# Editing an antibody Fv against an S1-like domain

The target was the S1-like domain of protein C146.08c from Schizosaccharomyces pombe.

Target sequence: SFDPPARLEKDQVVAKVVQLKGSALFMVVENNGQELLVEMPPKYRNKIWVRRNGFVIVDKSEFLEKDNKIDGTILYV

Starting Fv, with each chain numbered sequentially: VH: QVQLVQSGAEVKKPGASVKVSCKASGYTDTDYQDNWVRQAPGQGLEWMGEIDTSNGYIYYDEKFQGRVTMTRDTSISTAYMELSRLRSDDTAVYYCARTIHRKGGSNSYWGQGTTVTVSS VL: DIQMTQSPSFLSASVGDRVTITCRASQSVRDKLAWYQQKPEKAPKRLIYKADNLESGVPSRFSGSGSGTEFTLTISSLQPEDFATYYCQQSAGTTETFGQGTKLEIK

Modelled complex:
């Protein structure tokens, strides 16, 4: 489901999709200008599509202290 | 203590394939990234690809796309890198490297390297 | 592909000197920048990750700074064991790239 939540949890942000990177990765930007590389969860790969200039909700919580290229996971489109 | 031990040196002819193994010990967590990096004699480091175990995705550098296959066998804690259609300029030391995430930060561990020599 | 350019390519310095190595990216790599040390015939050892986070067990004389396209590794007081080649690496894109390396010679 892609219904947005009534409010965001801690470390969840709204971001605009600026580039499709392939391999289920997307470059997005928050309204403060911060760029994030985010992944479509594997369970939704090839089932849900993300559009350039569309908006997504991103969960950053599992990536805040990790050394990973990925900054977050797409929760909702 | 985390340790990565790679398979031994290999001598191959052009056109052959090589499969390098990388066995991990001292680590039981399942959220890590395995990278393969090579270094030709006298040259710098060259990234080849990555398996991210948190999402199951594999990323290859375009230079190796179509010739490299990265796999893993979790039952024996071993990662593999196979490079096909070898050329003389594939002669290098091949390293596996694992980034592991724990409370307080991430750590990087490297195997000892595997020398692959491609000559006729 | 994101190109990573290190400067200088070679550096000679004395024990006790402050040493600075610069790495520039062809496009923003955010904070996804690591620094490695490699001694002859040894595997690389990571020193810094995410631009300024010191790897566990690495001496505090090593530090990193920068974001976006320009990054710096600093050794505050050079020691004899710091003779090595240093590499930066970006991990911001789908593919990752190393800089060309900086060889540090101790006088």
């Amino acid at each position: 489901s892609f219904d947005p939540p009534a409010r965001l949890e801690k470390d969840q942000v709204v971001a605009k999709v600026v580039q499709l990177k392939g391999s289920a990765l997307f470059m997005v930007v928050e309204n403060n200008g911060q760029e994030l590389l985010v992944e479509m969860p594997p369970k939704y790969r090839n089932k849900i599509w993300v559009r350039r200039n569309g908006f997504v909700i991103v969960d950053k919580s599992e990536f805040l202290e990790k050394d990973n290229k990925i900054d977050g996971t797409i929760l909702y489109v | 203590q985390v340790q990565l031990v790679q398979s031994g040196a290999e001598v191959k002819k052009p056109g052959a394939s090589v499969k390098v193994s990388c066995k991990a010990s001292g680590y039981t967590d399942t959220d890590y990234q395995d990278n393969w990096v090579r270094q030709a004699p006298g040259q710098g480091l060259e990234w080849m690809g990555e398996i991210d175990t948190s999402n199951g995705y594999i990323y290859y550098d375009e230079k190796f796309q179509g010739r490299v296959t990265m796999t893993r066998d979790t039952s024996i804690s071993t990662a593999y890198m196979e490079l096909s259609r070898l050329r003389s300029d594939d002669t290098a030391v091949y390293y596996c490297a694992r980034t592991i995430h724990r409370k307080g930060g991430s750590n990087s561990y490297w195997g000892q390297g595997t020398t692959v020599t491609v000559s006729s | 592909d994101i190109q990573m350019t290190q400067s200088p390519s070679f550096l000679s310095a004395s024990v006790g000197d402050r040493v600075t190595i610069t790495c520039r990216a062809s496009q923003s790599v955010r904070d996804k920048l690591a620094w490695y040390q490699q001694k002859p015939e040894k595997a690389p050892k990571r020193l810094i990750y995410k631009a300024d986070n010191l790897e566990s067990g690495v001496p505090s004389r090593f530090s990193g700074s920068g974001s976006g396209t320009e990054f710096t590794l600093t050794i505050s007081s050079l020691q004899p064991e710091d003779f090595a080649t240093y590499y930066c690496q970006q991990s911001a894109g789908t593919t990752e790239t190393f800089g060309q390396g900086t060889k540090l010679e101790i006088k």

Every structure and outcome here came from a computer prediction, not from a measurement at the bench.

## 1. Heavy D29S and H101E, light N53R

Together, heavy D29S, heavy H101E and light N53R gave slightly higher predicted affinity. In CDR-H3, heavy Glu101 stayed against target Lys66, as the histidine had, and added a hydrogen bond to the backbone of target Asp67. Light Arg53 formed a salt bridge with target Glu65, where asparagine had made no steady contact. Heavy position 29 stayed off the interface. No single edit could take the credit, and all three entered the current lead.

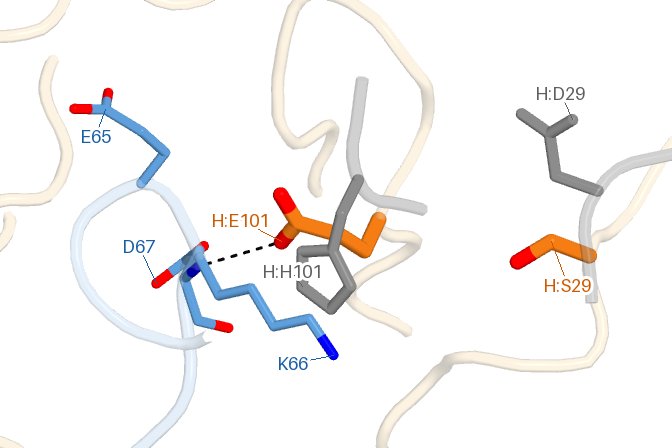
Heavy H101E and D29S with target Glu65, Lys66 and Asp67, showing old side chains in gray, new ones in orange and target residues in blue. Only one of the repeated predictions is pictured each time, with dashes for its possible hydrogen bonds; the discussion ignores those that don't recur across predictions.

## 2. Heavy Y57V and Y59H, light S28A

Heavy Y57V and Y59H with light S28A were predicted to impair binding. The two CDR-H2 tyrosines had covered target Ala24, Leu25 and Lys69, and light Ser28 had hydrogen-bonded to target Gln34. None of the replacements held a steady contact, and the pose shifted. Lost aromatic packing was a plausible contributor.

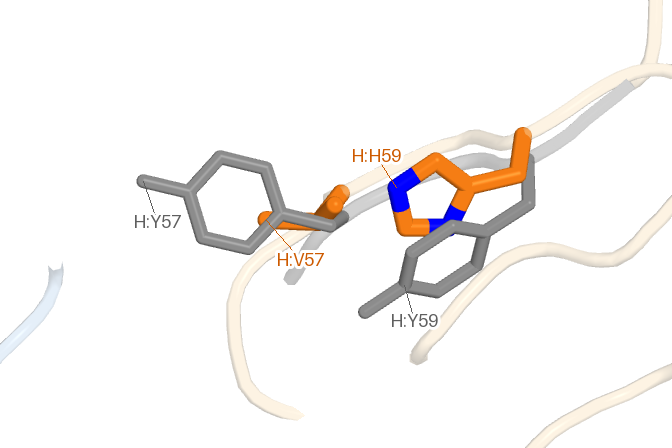
Heavy Y57V and Y59H, with the old binder laid onto the new pose.

## 3. Heavy N55L

With heavy N55L alone, predicted affinity was far lower. Asparagine had only grazed the target near Glu39, and leucine did little more. Yet the pose shifted: heavy Asp52 lost its hydrogen bond to target Asn68, and heavy Tyr57 left target Ala24 and Leu25 for Ser23. Perhaps a hydrophobic side chain suited this charged edge poorly.

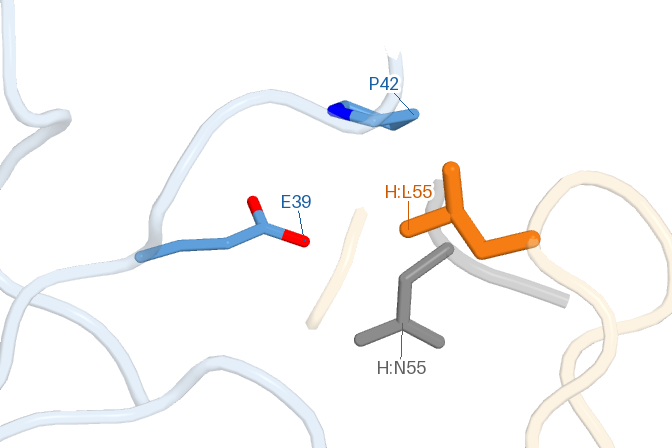
Heavy N55L near target Glu39 and Pro42, with the old binder laid onto the new pose.

## 4. Light R53Y and G93W

Light R53Y and G93W left predicted affinity about the same. Light Trp93 spread across target Met27, Glu35, Leu36 and Leu37, a surface glycine had hardly reached, while light Tyr53 gave up the salt bridge to target Glu65. Gain and loss may have cancelled, and neither edit was kept.

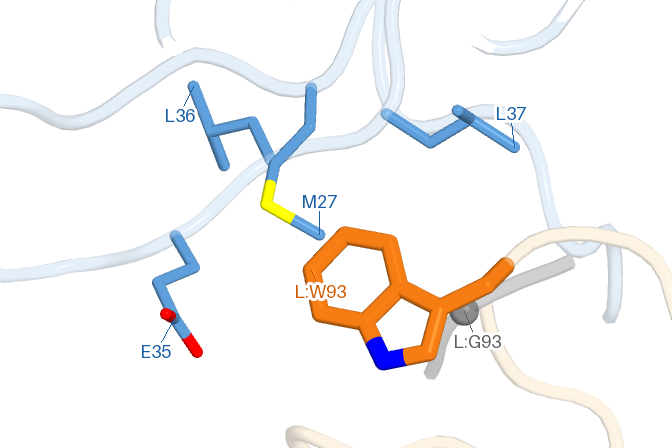
Light G93W with target Met27, Glu35, Leu36 and Leu37.

## 5. Heavy Q33R and E101T

Pairing heavy Q33R with heavy E101T made little difference to predicted binding. Heavy Arg33 turned a marginal contact with target Asp67 into a salt bridge and a backbone hydrogen bond. However, heavy position 101 and light Lys50 lost their hydrogen bonds to the same target loop. The current lead stood.

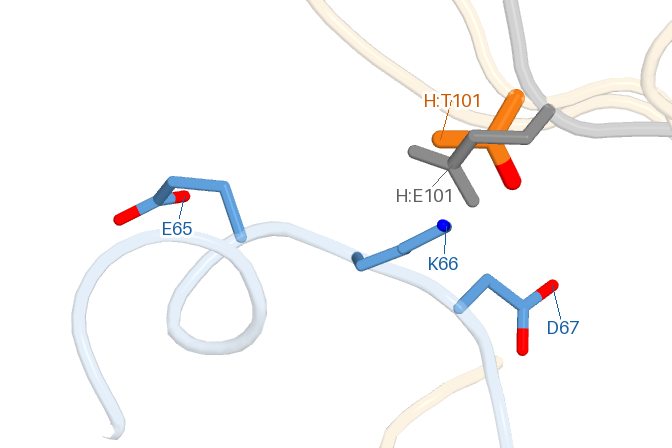
Heavy E101T with target Glu65, Lys66 and Asp67.

## 6. Light R53A and S91Y

The variant with light R53A and S91Y roughly matched the current lead in predicted affinity and was not kept. Light Ser91 had only brushed target Lys69, whereas tyrosine hydrogen-bonded to target Asp67. Against that, salt bridges disappeared between light position 53 and target Glu65, and between heavy Glu50 and target Lys69.

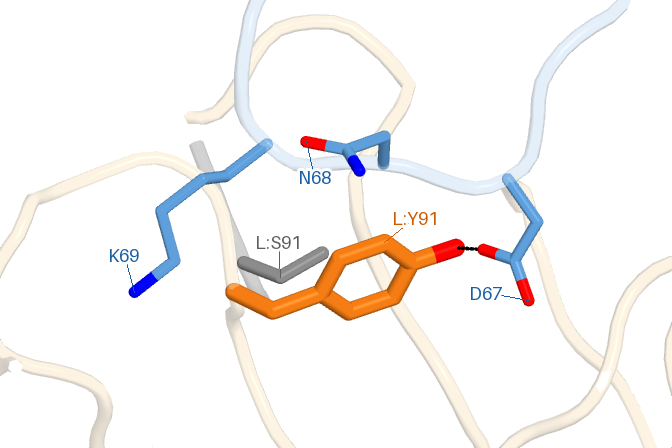
Light S91Y with target Asp67, Asn68 and Lys69.

## 7. Light E96S

Light E96S was predicted to improve binding and joined the current lead. This CDR-L3 glutamate had formed a salt bridge with target Lys69. Serine offered a hydrogen bond instead, and the lysine gained another to the backbone of light Thr95. Why might losing a salt bridge help? Burying a carboxylate means stripping away its water, and a smaller, neutral residue may have spared that cost while giving the lysine room.

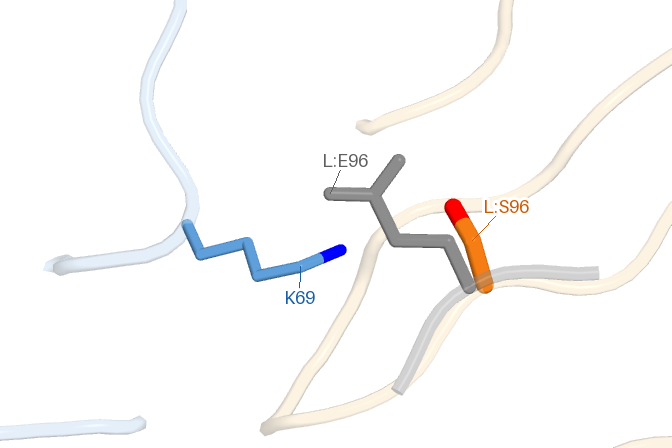
Light E96S with target Lys69.

## 8. Light R30L and S96A

Predicted affinity was higher with light R30L and S96A, and both were carried forward. Light Leu30 still touched target Gln34 but lacked arginine's contact with Leu36 and salt bridge to Asp71. Target Lys69 lost its bonds to light position 96 and heavy Glu50, but gained hydrogen bonds to the backbone of light Ser91 and Gly93. Alanine may have let it settle into CDR-L3, although the edits were not separated.

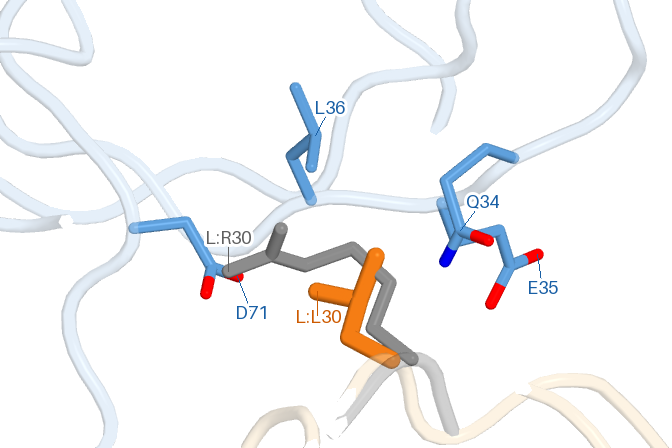
Light R30L with target Gln34, Glu35, Leu36 and Asp71.

## 9. Heavy E101Q and K103P, light L30R

Combining heavy E101Q and K103P with light L30R lowered predicted affinity. Light Arg30 regained its salt bridge to target Asp71. Heavy Gln101 kept the hydrogen bond to target Asp67 but lost contact with target Lys66, and light Lys50 lost packing against that loop. Heavy position 103 made no steady contact either way, though proline might have constrained CDR-H3.

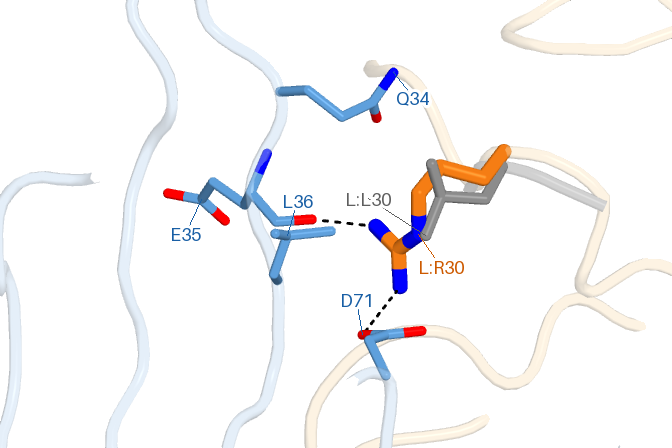
Light L30R with target Gln34, Glu35, Leu36 and Asp71.

## 10. Light T94L

Light T94L had no appreciable effect on predicted affinity. Leucine kept threonine's contacts with target Lys21 and Leu37 and also reached Met27, while heavy Glu101 lost its packing against target Asp67. The extra hydrophobic contact brought no net gain, so threonine stayed.

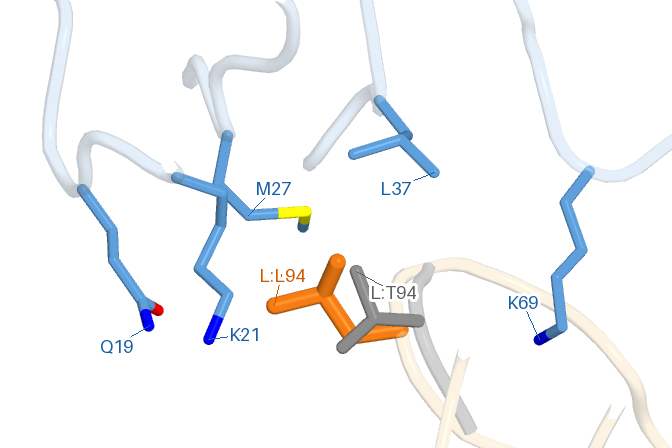
Light T94L with target Lys21, Met27 and Leu37.

## 11. Heavy E101T

On its own, heavy E101T left predicted binding essentially unchanged and was not kept. Threonine gave up glutamate's close contacts with target Lys66 and Asp67, but heavy Gln33, Trp47 and Thr99 gained contacts along that loop. Glutamate therefore seemed replaceable, perhaps because other residues compensated.

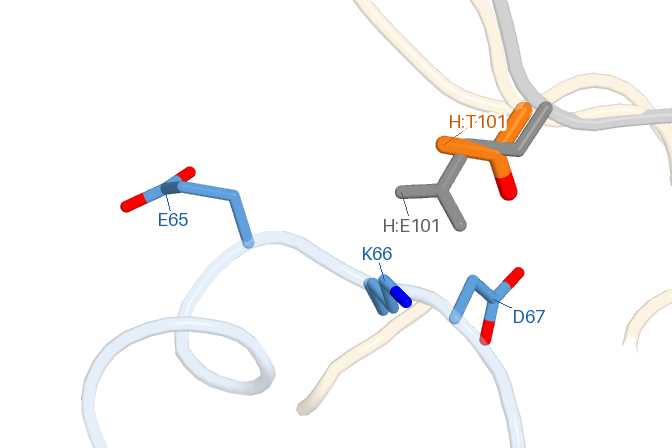
Heavy E101T beside target Glu65, Lys66 and Asp67.

## 12. Heavy S54T, light S28Y

Heavy S54T with light S28Y was predicted to impair binding severely. Light Tyr28 traded serine's hydrogen bond to target Gln34 for contacts with target Lys21, Met27 and Glu35, and heavy Thr54 lost a faint contact with target Asn68. The pose shifted, taking heavy Tyr57 and Tyr59 off target Leu25. That displacement may have outweighed the new contacts, but either edit could have caused it.

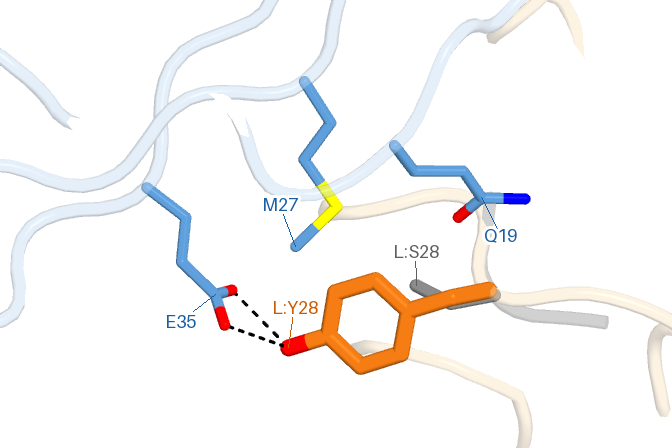
Light S28Y near target Gln19, Met27 and Glu35, with the old binder laid onto the new pose.

## 13. Light S28T and A92K

Predicted affinity held about level with light S28T and A92K. Light Lys92 hydrogen-bonded to the backbone of target Glu35, which alanine had not done, but light positions 27 and 28 lost their bonds to target Glu35 and Gln34. The trade looked even, and the current lead remained.

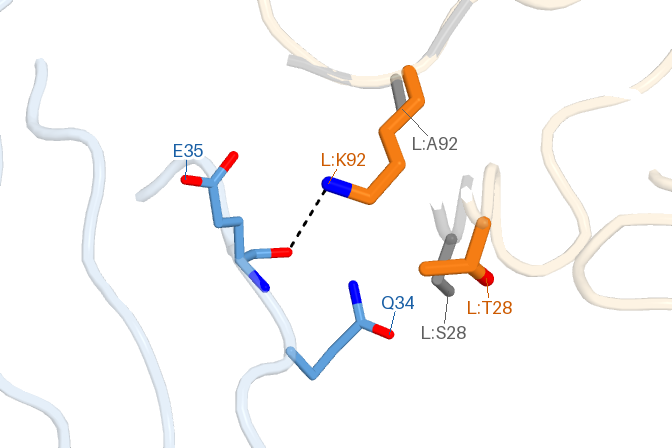
Light A92K and S28T with target Gln34 and Glu35.

## 14. Heavy N55W, light Q27N and Y49R

The variant carrying heavy N55W, light Q27N and light Y49R had lower predicted affinity. Heavy Trp55 lay against target Glu39, Phe63 and Ile70, and light Arg49 replaced tyrosine's packing with a salt bridge to target Asp67. Meanwhile, the shorter light Asn27 no longer reached target Glu35, and heavy Glu101 and Ser106 lost packing against target Asp67. The blame could not be assigned to one edit.

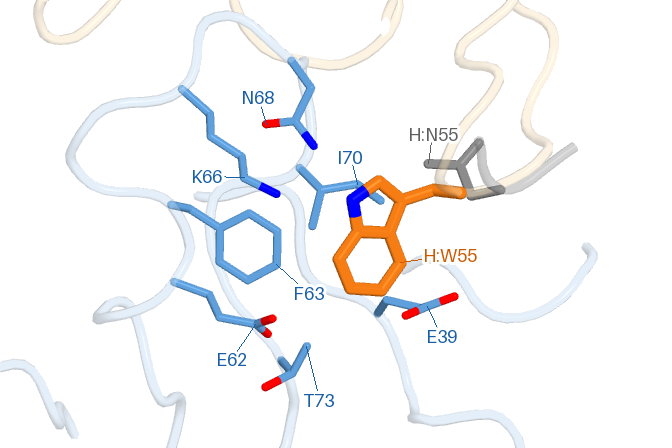
Heavy N55W with target Glu39, Phe63, Ile70 and their neighbours.

## 15. Light L30R and L33F

Light L30R and L33F produced no clear change in predicted affinity and were not kept. Light Arg30 again paired with target Asp71, but light Gln27 and Ser28 lost their hydrogen bonds. Light position 33 stayed off the interface. This hinted that the gain in variant 8 owed more to light Ala96 than to light Leu30.

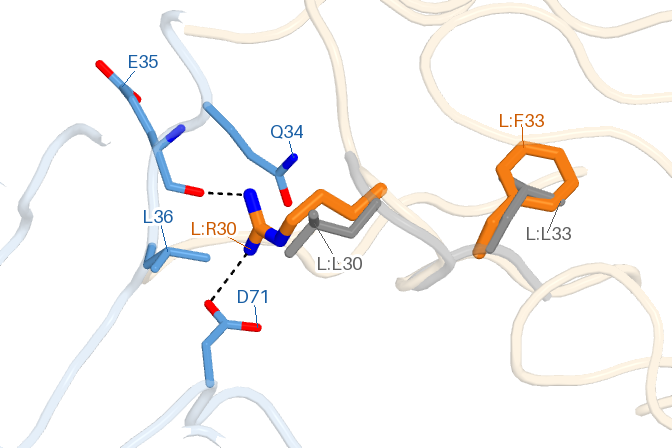
Light L30R and L33F with target Gln34, Glu35, Leu36 and Asp71.

## 16. Light D31Y

Light D31Y was predicted to impair binding. Aspartate had only skimmed target Leu64, and tyrosine added equally faint contacts with target Phe63, Lys66 and Asp71. Elsewhere, heavy Tyr59 lost touch with target Leu37. These small changes did not clearly explain the result.

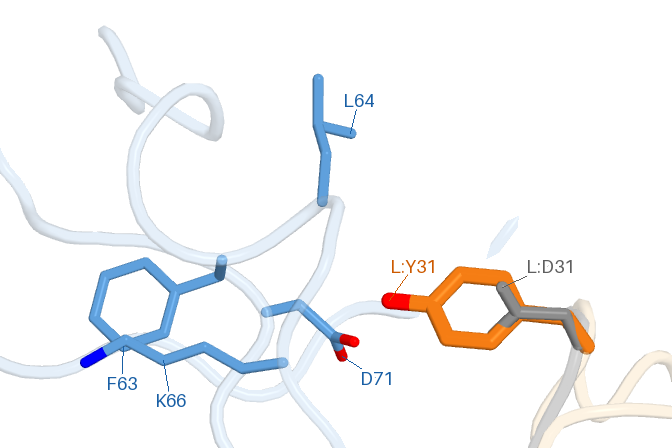
Light D31Y with target Phe63, Leu64, Lys66 and Asp71.

## What the predictions favored

The best design was variant 8, with far higher predicted affinity than the start and a confidently modelled interface. Its net edits were heavy D29S and H101E, and light R30L, N53R and E96A.

Final sequence: VH: QVQLVQSGAEVKKPGASVKVSCKASGYTSTDYQDNWVRQAPGQGLEWMGEIDTSNGYIYYDEKFQGRVTMTRDTSISTAYMELSRLRSDDTAVYYCARTIERKGGSNSYWGQGTTVTVSS VL: DIQMTQSPSFLSASVGDRVTITCRASQSVLDKLAWYQQKPEKAPKRLIYKADRLESGVPSRFSGSGSGTEFTLTISSLQPEDFATYYCQQSAGTTATFGQGTKLEIK

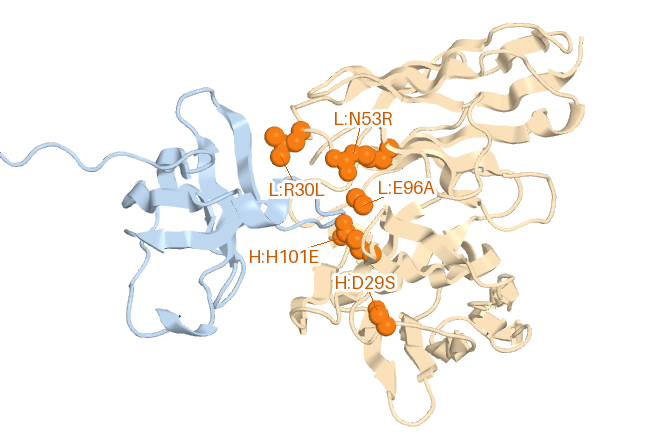
The final complex, with the target in pale blue, the binder in pale orange and side chains that differ from the start as orange spheres.

So what did this target want? First, the predictions favored room for target Lys69: a small, neutral residue at light 96, with the CDR-L3 backbone supplying hydrogen bonds. Around it, light Lys32, Arg46 and Arg53 paired with target Asp71, Asp67 and Glu65, respectively, and heavy Asp52 bonded to target Asn68. Light 30, light 53 and heavy 101 tolerated alternatives, the first two alongside other edits.

Second, they favored aromatic side chains at heavy 57 and 59 over target Leu25, with small polar residues at heavy 54, heavy 55 and light 28, although much of that evidence came from combined edits.

Finally, they argued against bulky hydrophobic residues at heavy 55, tyrosine at light 31, and new contacts that came at the price of pulling the heavy tyrosines off target Leu25.